Designing a minibinder against ribosome hibernation promoting factor

A surface that mixes charged, polar and oily groups poses a chemical problem: a binder must displace its water and repay every hydrogen bond broken in doing so. Here that surface belonged to ribosome hibernation promoting factor from Gammaproteobacteria, and the binder had 92 residues. However plausible, the structures and binding effects below were computed, not measured.

The target sequence was: MQISVSGHHVQVTEAIEQYIHKKLGRLEKHFQPILSSQVVLTVDRNRQKAESTIHISGVEVFAEAESDNLYASIDKMSKKLDRKIIELKRKWVSKRHQGRQHNSE

The starting binder was: MDIEELKELLKNKELYLKDGNKVIVGLPYDDFDDTLTFFAQLFDIESNFMFDAAFVEFDKKDSTVEEIKKKAVEEAAKVNKEAAEKLKKLLQ

This is the structural model for those sequences.
């Protein structure tokens, strides 16, 4: 997965990029290939926001979160994406017959 | 103190600096892989611009409170020396 990170009022440091890579890398445990992710970080007076658009096989999945610190916002955003990908995986598996075996028909 | 008390002590703790900046620290827990992450974020208070950040991860099962305290101070020092000194005093 290719991840690009940009910031509004925040320096995108190596530490921030590493944290994002860790949290979004987990999404590939549920579904692959994930082609890319675009992450936008925004720091405002009273809130810190993380938003991401991920691209999977011609589908875009979006999530965002905000809180009073950026690491918590990244964590919450990634968990929202995880739930959405799990739902997408269920639809995809149902159409494709996962793992060569037909389950409980 | 135990790990849960340390997490609460560091929950979005703001360390105000003489130069008009602040450092926010935290120790969030991730139940996905049973890790604790210490982070430090350096902000300019007036502009609310984040200049720098650092983090270090711990396996909760293999880490002691004293190890976490020591590495948290070291990690904060990568961001700001005054913040690390304030954090060290807070953790004593």
């Amino acid at each position: 997965m290719q991840i690009s990170v940009s910031g509004h009022h925040v320096q995108v440091t190596e530490a921030i990029e590493q944290y994002i890579h860790k949290k979004l890398g987990r999404l590939e445990k549920h579904f692959q290939p994930i082609l890319s992710s675009q992450v936008v970080l925004t720091v405002d007076r009273n809130r810190q926001k993380a938003e991401s658009t991920i691209h999977i096989s011609g589908v875009e999945v979006f999530a965002e979160a905000e809180s009073d610190n950026l690491y918590a916002s990244i964590d919450k955003m990634s968990k929202k994406l995880d739930r959405k990908i799990i739902e997408l995986k269920r639809k995809w598996v149902s159409k494709r017959h996962q793992g060569r075996q037909h389950n409980s028909e | 103190m135990d790990i849960e008390e340390l997490k609460e002590l560091l929950k979005n703790k703001e360390l105000y600096l003489k130069d008009g900046n602040k450092v926010i620290v935290g120790l969030p827990y991730d139940d996905f892989d049973d890790t604790l992450t210490f982070f430090a974020q350096l902000f300019d208070i007036e502009s609310n611009f984040m200049f720098d950040a650092a983090f270090v991860e711990f396996d909760k099962k293999d880490s002691t409170v004293e190890e976490i305290k020591k590495k948290a101070v070291e990690e904060a020092a990568k961001v700001n020396k005054e913040a690390a000194e304030k954090l060290k005093k807070l953790l004593q």

Each design was made from the best so far, called the working design. Residues belong to the binder unless marked as the target's.

Design 1 changed F to I at position 32 and D to Q at position 33, both in a loop. The starting binder could not be placed reliably on the target, so the old residues had no assignable partners. When these edits were modeled, the complex was destabilized. Placement remained uncertain, leaving no contacts to explain why.

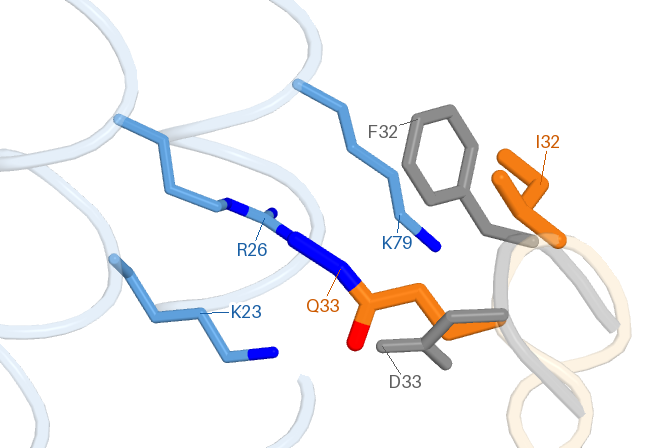
F to I at position 32 and D to Q at position 33, with the old binder laid onto the new pose, old side chains gray, new ones orange and target K23, R26 and K79 blue. Each close-up shows one of several predicted models, with close polar atoms joined by dashes; a bond that most other predictions lack is treated as absent in the text.

Design 2 changed P to N at position 28 in strand 2, with M to L at position 50 and A to S at position 53 in strand 4. Again the old contacts were unknown. Judged against the start, its predicted hold was far firmer. A definite pose emerged, in which N28 hydrogen-bonded to target N69 and rested against target A72, while S53 hydrogen-bonded to target Y71. L50 paired its backbone with that of target H9 and Q11 and lay against target V10 and V43. Proline lacks a backbone NH, so removing it may have steadied the sheet, though no single edit could be credited. This became the working design.

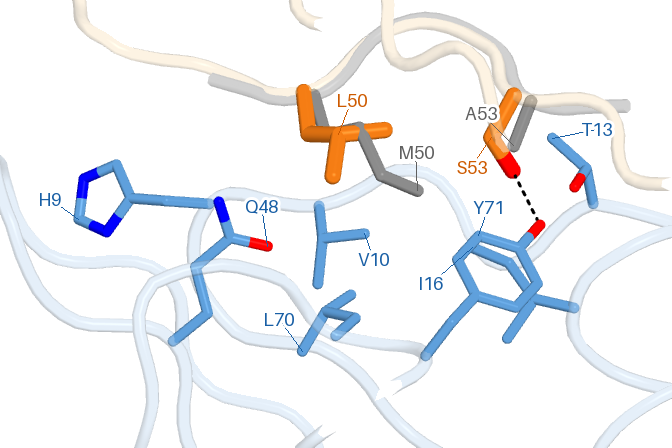
M to L at position 50 and A to S at position 53, near target H9, V10 and Y71.

Design 3 changed D to G at position 30 in strand 2, with T to I at position 37 and F to L at position 39 in strand 3. D30 had formed salt bridges with target K23, R26 and K79, T37 had hydrogen-bonded to target Y19, and F39 had touched target N69 and Y71. With these edits, the binder was expected to bind far less tightly. No reliable pose remained, perhaps because charge pairing, a hydroxyl and an aromatic ring all went at once.

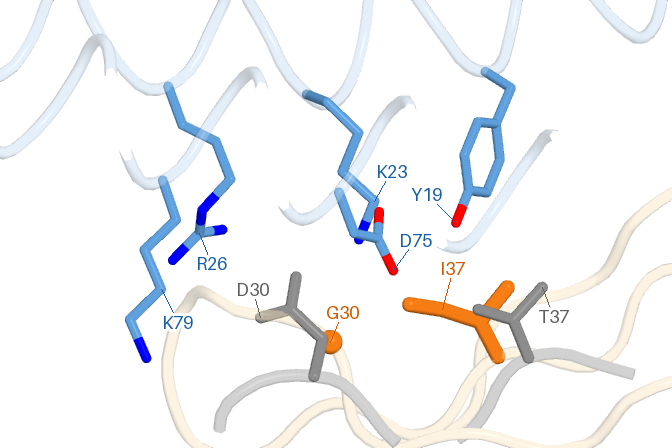
D to G at position 30 and T to I at position 37, near target Y19, K23, R26 and K79.

Design 4 changed D to L at position 33, with N to M at position 48 and F to M at position 55 in strand 4. D33 had paired with target R26, N48 had touched target R45, and F55 had covered target A15, Q18, Y19 and Y71. The variant was predicted to bind much worse. L33 only grazed the target, M48 kept the old partner, and M55 reached just target Y19 and Y71. Flexible methionine probably covered this helical patch less well than a broad ring.

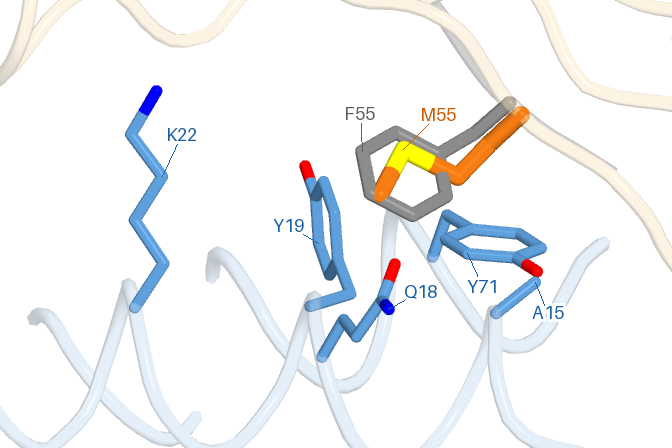
F to M at position 55, beside target A15, Q18, Y19 and Y71.

Design 5 changed D to E at position 30, facing the target's basic cluster, and F to Y at position 43 in strand 3, which had brushed target V43 and Q48. The binding prediction was a large loss. E30 kept a salt bridge only to target K79 and stayed near the target's acidic D75, while Y43 grazed target R45. Negative charge alone seemed insufficient at position 30, where an extra methylene may have misplaced the carboxylate.

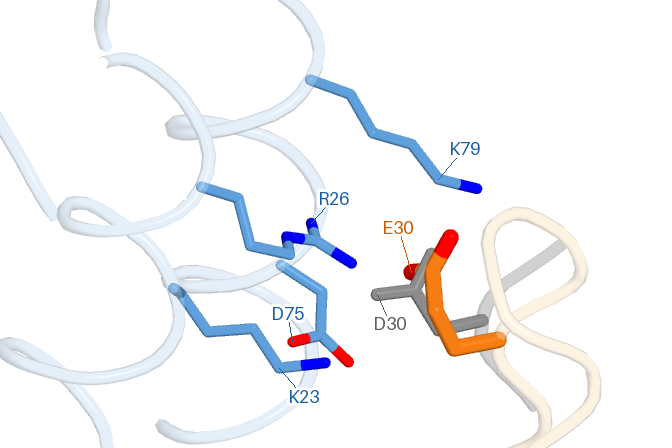
D to E at position 30, among target K23, R26, D75 and K79.

Design 6 changed F to T at position 49 in strand 4 and S to F at position 53. F49 had lain along target H9, V10 and Q11, and S53 had bonded to target Y71. When the pair was modeled, the complex was destabilized. T49 no longer reached target Q11, and F53 gave up the hydrogen bond for glancing contact with target T13 and A15. Either loss could have mattered.

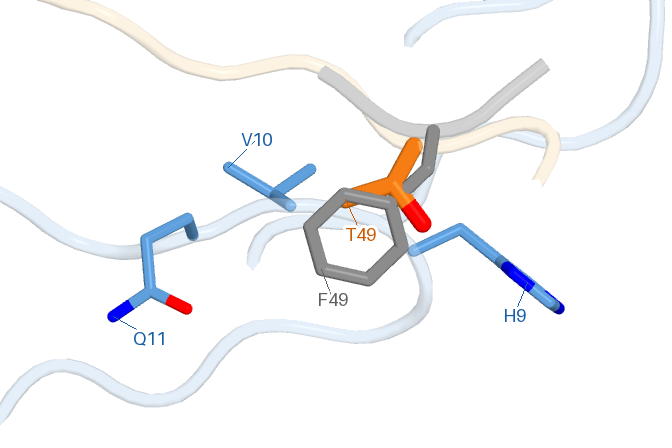
F to T at position 49, beside target H9, V10 and Q11.

Design 7 changed D to L at position 30, D to Y at position 31 and F to W at position 32. D30 had engaged the basic cluster, D31 had paired with target K79, and F32 had leaned on target R26, K79 and D82. Against the working design, the computed hold was far looser. W32 additionally reached target L27 and S78, L30 met target Y19 and D75, and Y31 made little contact. The added packing apparently could not replace the salt bridges.

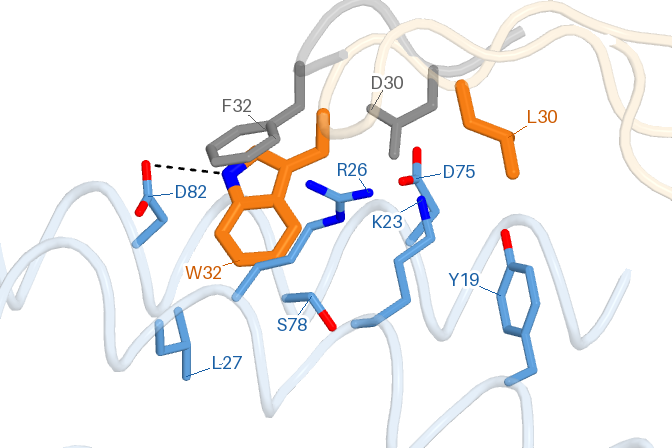
F to W at position 32 and D to L at position 30, near target Y19, R26, L27 and D75.

Design 8 changed Q to V at position 41 in strand 3 and F to D at position 43. Q41 had hydrogen-bonded to target Q48, and F43 had skimmed target V43 and Q48. With both edits, much weaker binding was expected. V41 touched target Y71 instead, and D43 found no lasting partner. The lost bond, or a charge replacing a ring near the target's valine, may have been responsible.

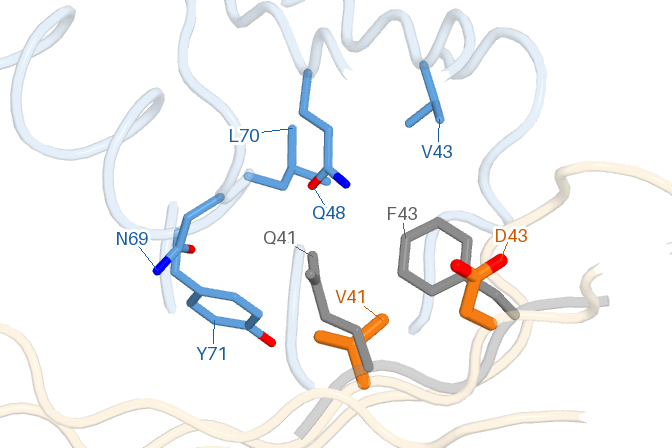
Q to V at position 41 and F to D at position 43, near target V43, Q48 and Y71.

Design 9 changed F to Q at position 32, N to R at position 48 and F to I at position 55. F32 had rested on target R26, K79 and D82, N48 on target R45, and F55 on the helical patch. The variant was predicted to bind far worse. Q32 traded its packing for a hydrogen bond to target R26, R48 set a positive charge against target R45, and I55 missed target A15 and Q18. Each was a plausible cost.

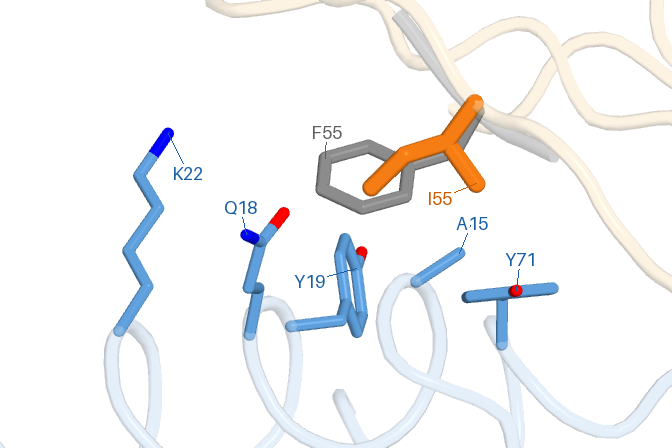
F to I at position 55, beside target A15, Q18, Y19 and Y71.

Design 10 changed D to L at position 33 and S to D at position 53, whose partners had been target R26 and Y71, respectively. The binding prediction was essentially no change, and the working design stayed. L33 rested against target R26, and D53 hydrogen-bonded to target T13 and Y71. Either the D33 salt bridge was dispensable or the new bonding offset its loss.

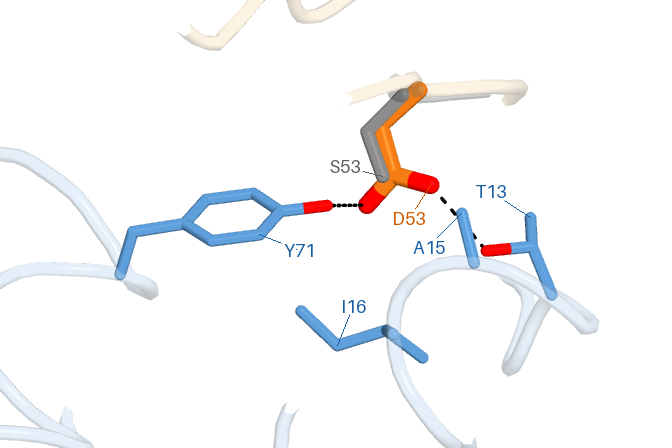
S to D at position 53, near target T13 and Y71.

Design 11 changed F to Q at position 49 and S to Y at position 53. The old residues had met the target's H9 to Q11 loop and its Y71, respectively. In the model, the complex was strongly destabilized. Q49 kept only target H9, Y53 lay against target T13, and L50 lost target V10. As in design 6, reduced loop coverage and bulk at position 53 probably spoiled the fit.

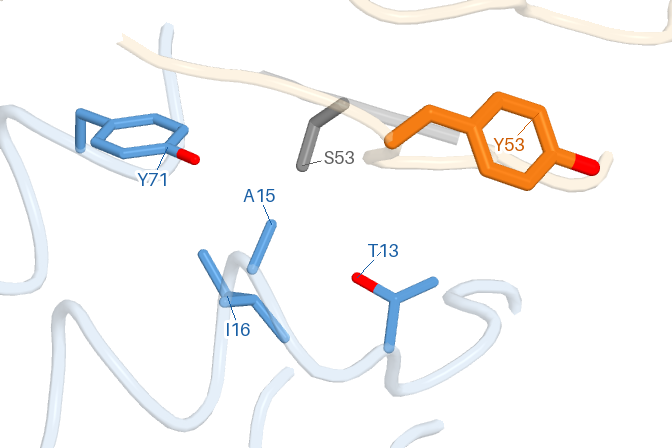
S to Y at position 53, near target T13, A15, I16 and Y71.

Design 12 changed N to F at position 28 and S to R at position 53, which had hydrogen-bonded to target N69 and Y71, respectively. Compared with the working design, its predicted hold was much looser. The binder could no longer be placed with confidence, suggesting that one or both sites needed a small polar group.

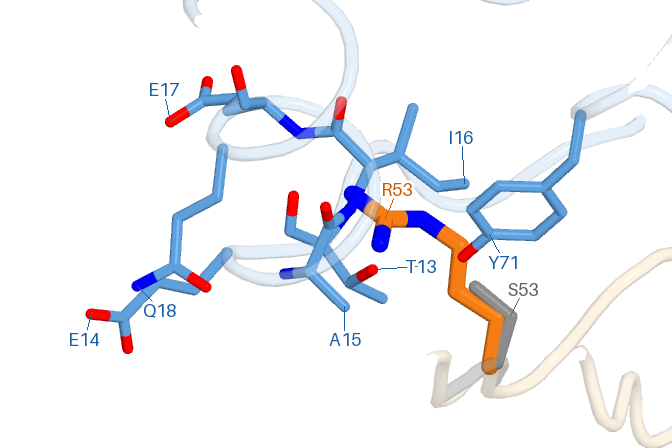
S to R at position 53, with the variant laid onto the earlier design's pose near target T13, E14 and Y71.

Design 13 changed F to M at position 32 and N to H at position 48. F32 had touched target R26, K79 and D82, and N48 had touched target R45. With these edits, the binder was expected to bind more tightly. Both new residues kept the same partners, so the contacts did not explain the gain. Methionine may have fitted better among long charged side chains, or histidine against arginine. Both edits were carried into the new working design.

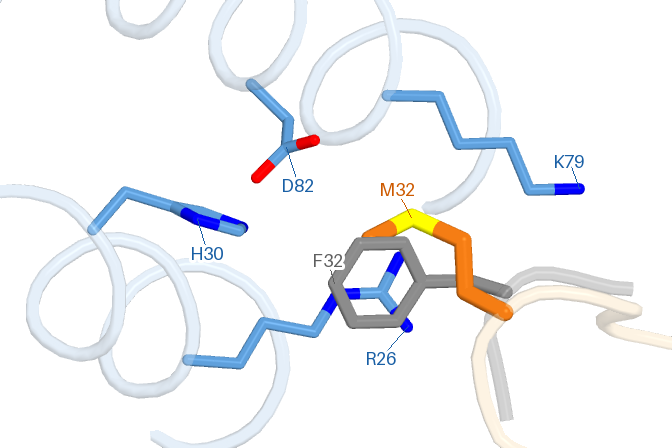
F to M at position 32, among target R26, H30, K79 and D82.

Design 14 changed D to T at position 33, the partner of target R26, and F to Q at position 55, on the helical patch. The variant was predicted to bind much worse than the new working design. T33 touched target R26 without a salt bridge, Q55 kept only target Y19 and Y71, and M32 lost target R26 and D82. Given design 10, the missing ring seemed the likelier cause.

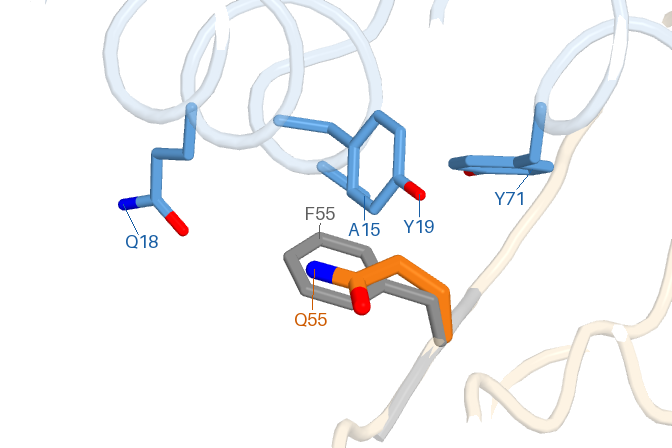
F to Q at position 55, beside target A15, Q18, Y19 and Y71.

Design 15 changed D to N at position 33, F to H at position 49 and F to G at position 55. These had contacted the target's R26, its H9 to Q11 loop and its helical patch, respectively. The binding prediction was a heavy loss. N33 still touched target R26 and H49 hydrogen-bonded to target H9, but G55 scarcely reached the patch, and D30 lost its bridges to target R26 and K79. Lost packing and charge pairing probably both contributed.

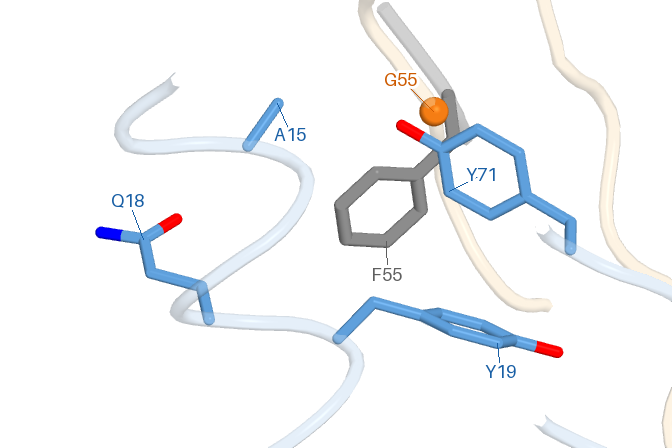
F to G at position 55, beside target A15, Q18, Y19 and Y71.

Design 16 changed D to H at position 30, which had bridged the basic cluster, and F to I at position 55, which had covered the helical patch. When these edits were modeled, the complex was greatly destabilized. No dependable pose survived, plausibly because two anchoring regions were weakened together.

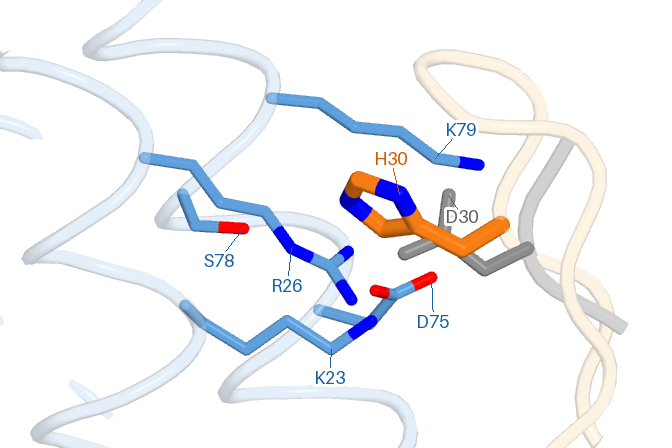
D to H at position 30, among target K23, R26, D75 and K79.

The best overall was design 13, predicted to bind far better than the start, from which it differed by N28, M32, H48, L50 and S53.

Its sequence was: MDIEELKELLKNKELYLKDGNKVIVGLNYDDMDDTLTFFAQLFDIESHFLFDSAFVEFDKKDSTVEEIKKKAVEEAAKVNKEAAEKLKKLLQ

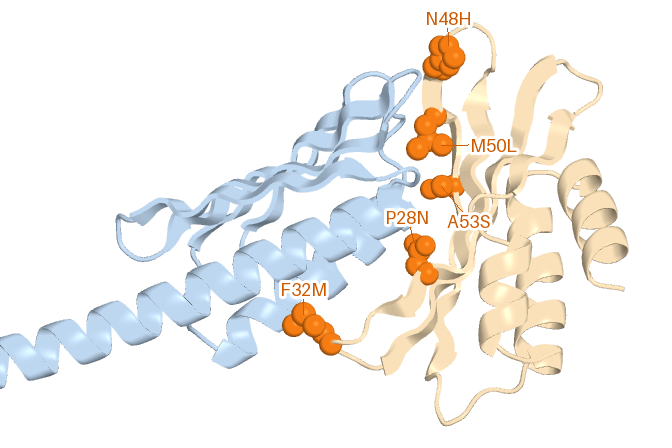
The final complex, with the target pale blue, the binder pale orange and side chains that differ from the start as orange spheres.

The predictions favored a binder that met the target's K23, R26 and K79 with a short acid at position 30, supported by D31 and the apparently more replaceable D33. They favored phenylalanine at position 55 over the target's helical patch and at position 49 along its loop, with L50 pairing backbones alongside. Polar N28, Q41 and S53 supplied hydrogen bonds to target N69, Q48 and Y71, respectively, and M32 and H48 were preferred as a pair. Because edits always came in groups, these assignments remained inferences. The changes to avoid, by the same predictions, were replacing D30 even with glutamate, removing the ring of F49 or F55, putting bulk at position 53, and trading polar partners for extra hydrophobic contact.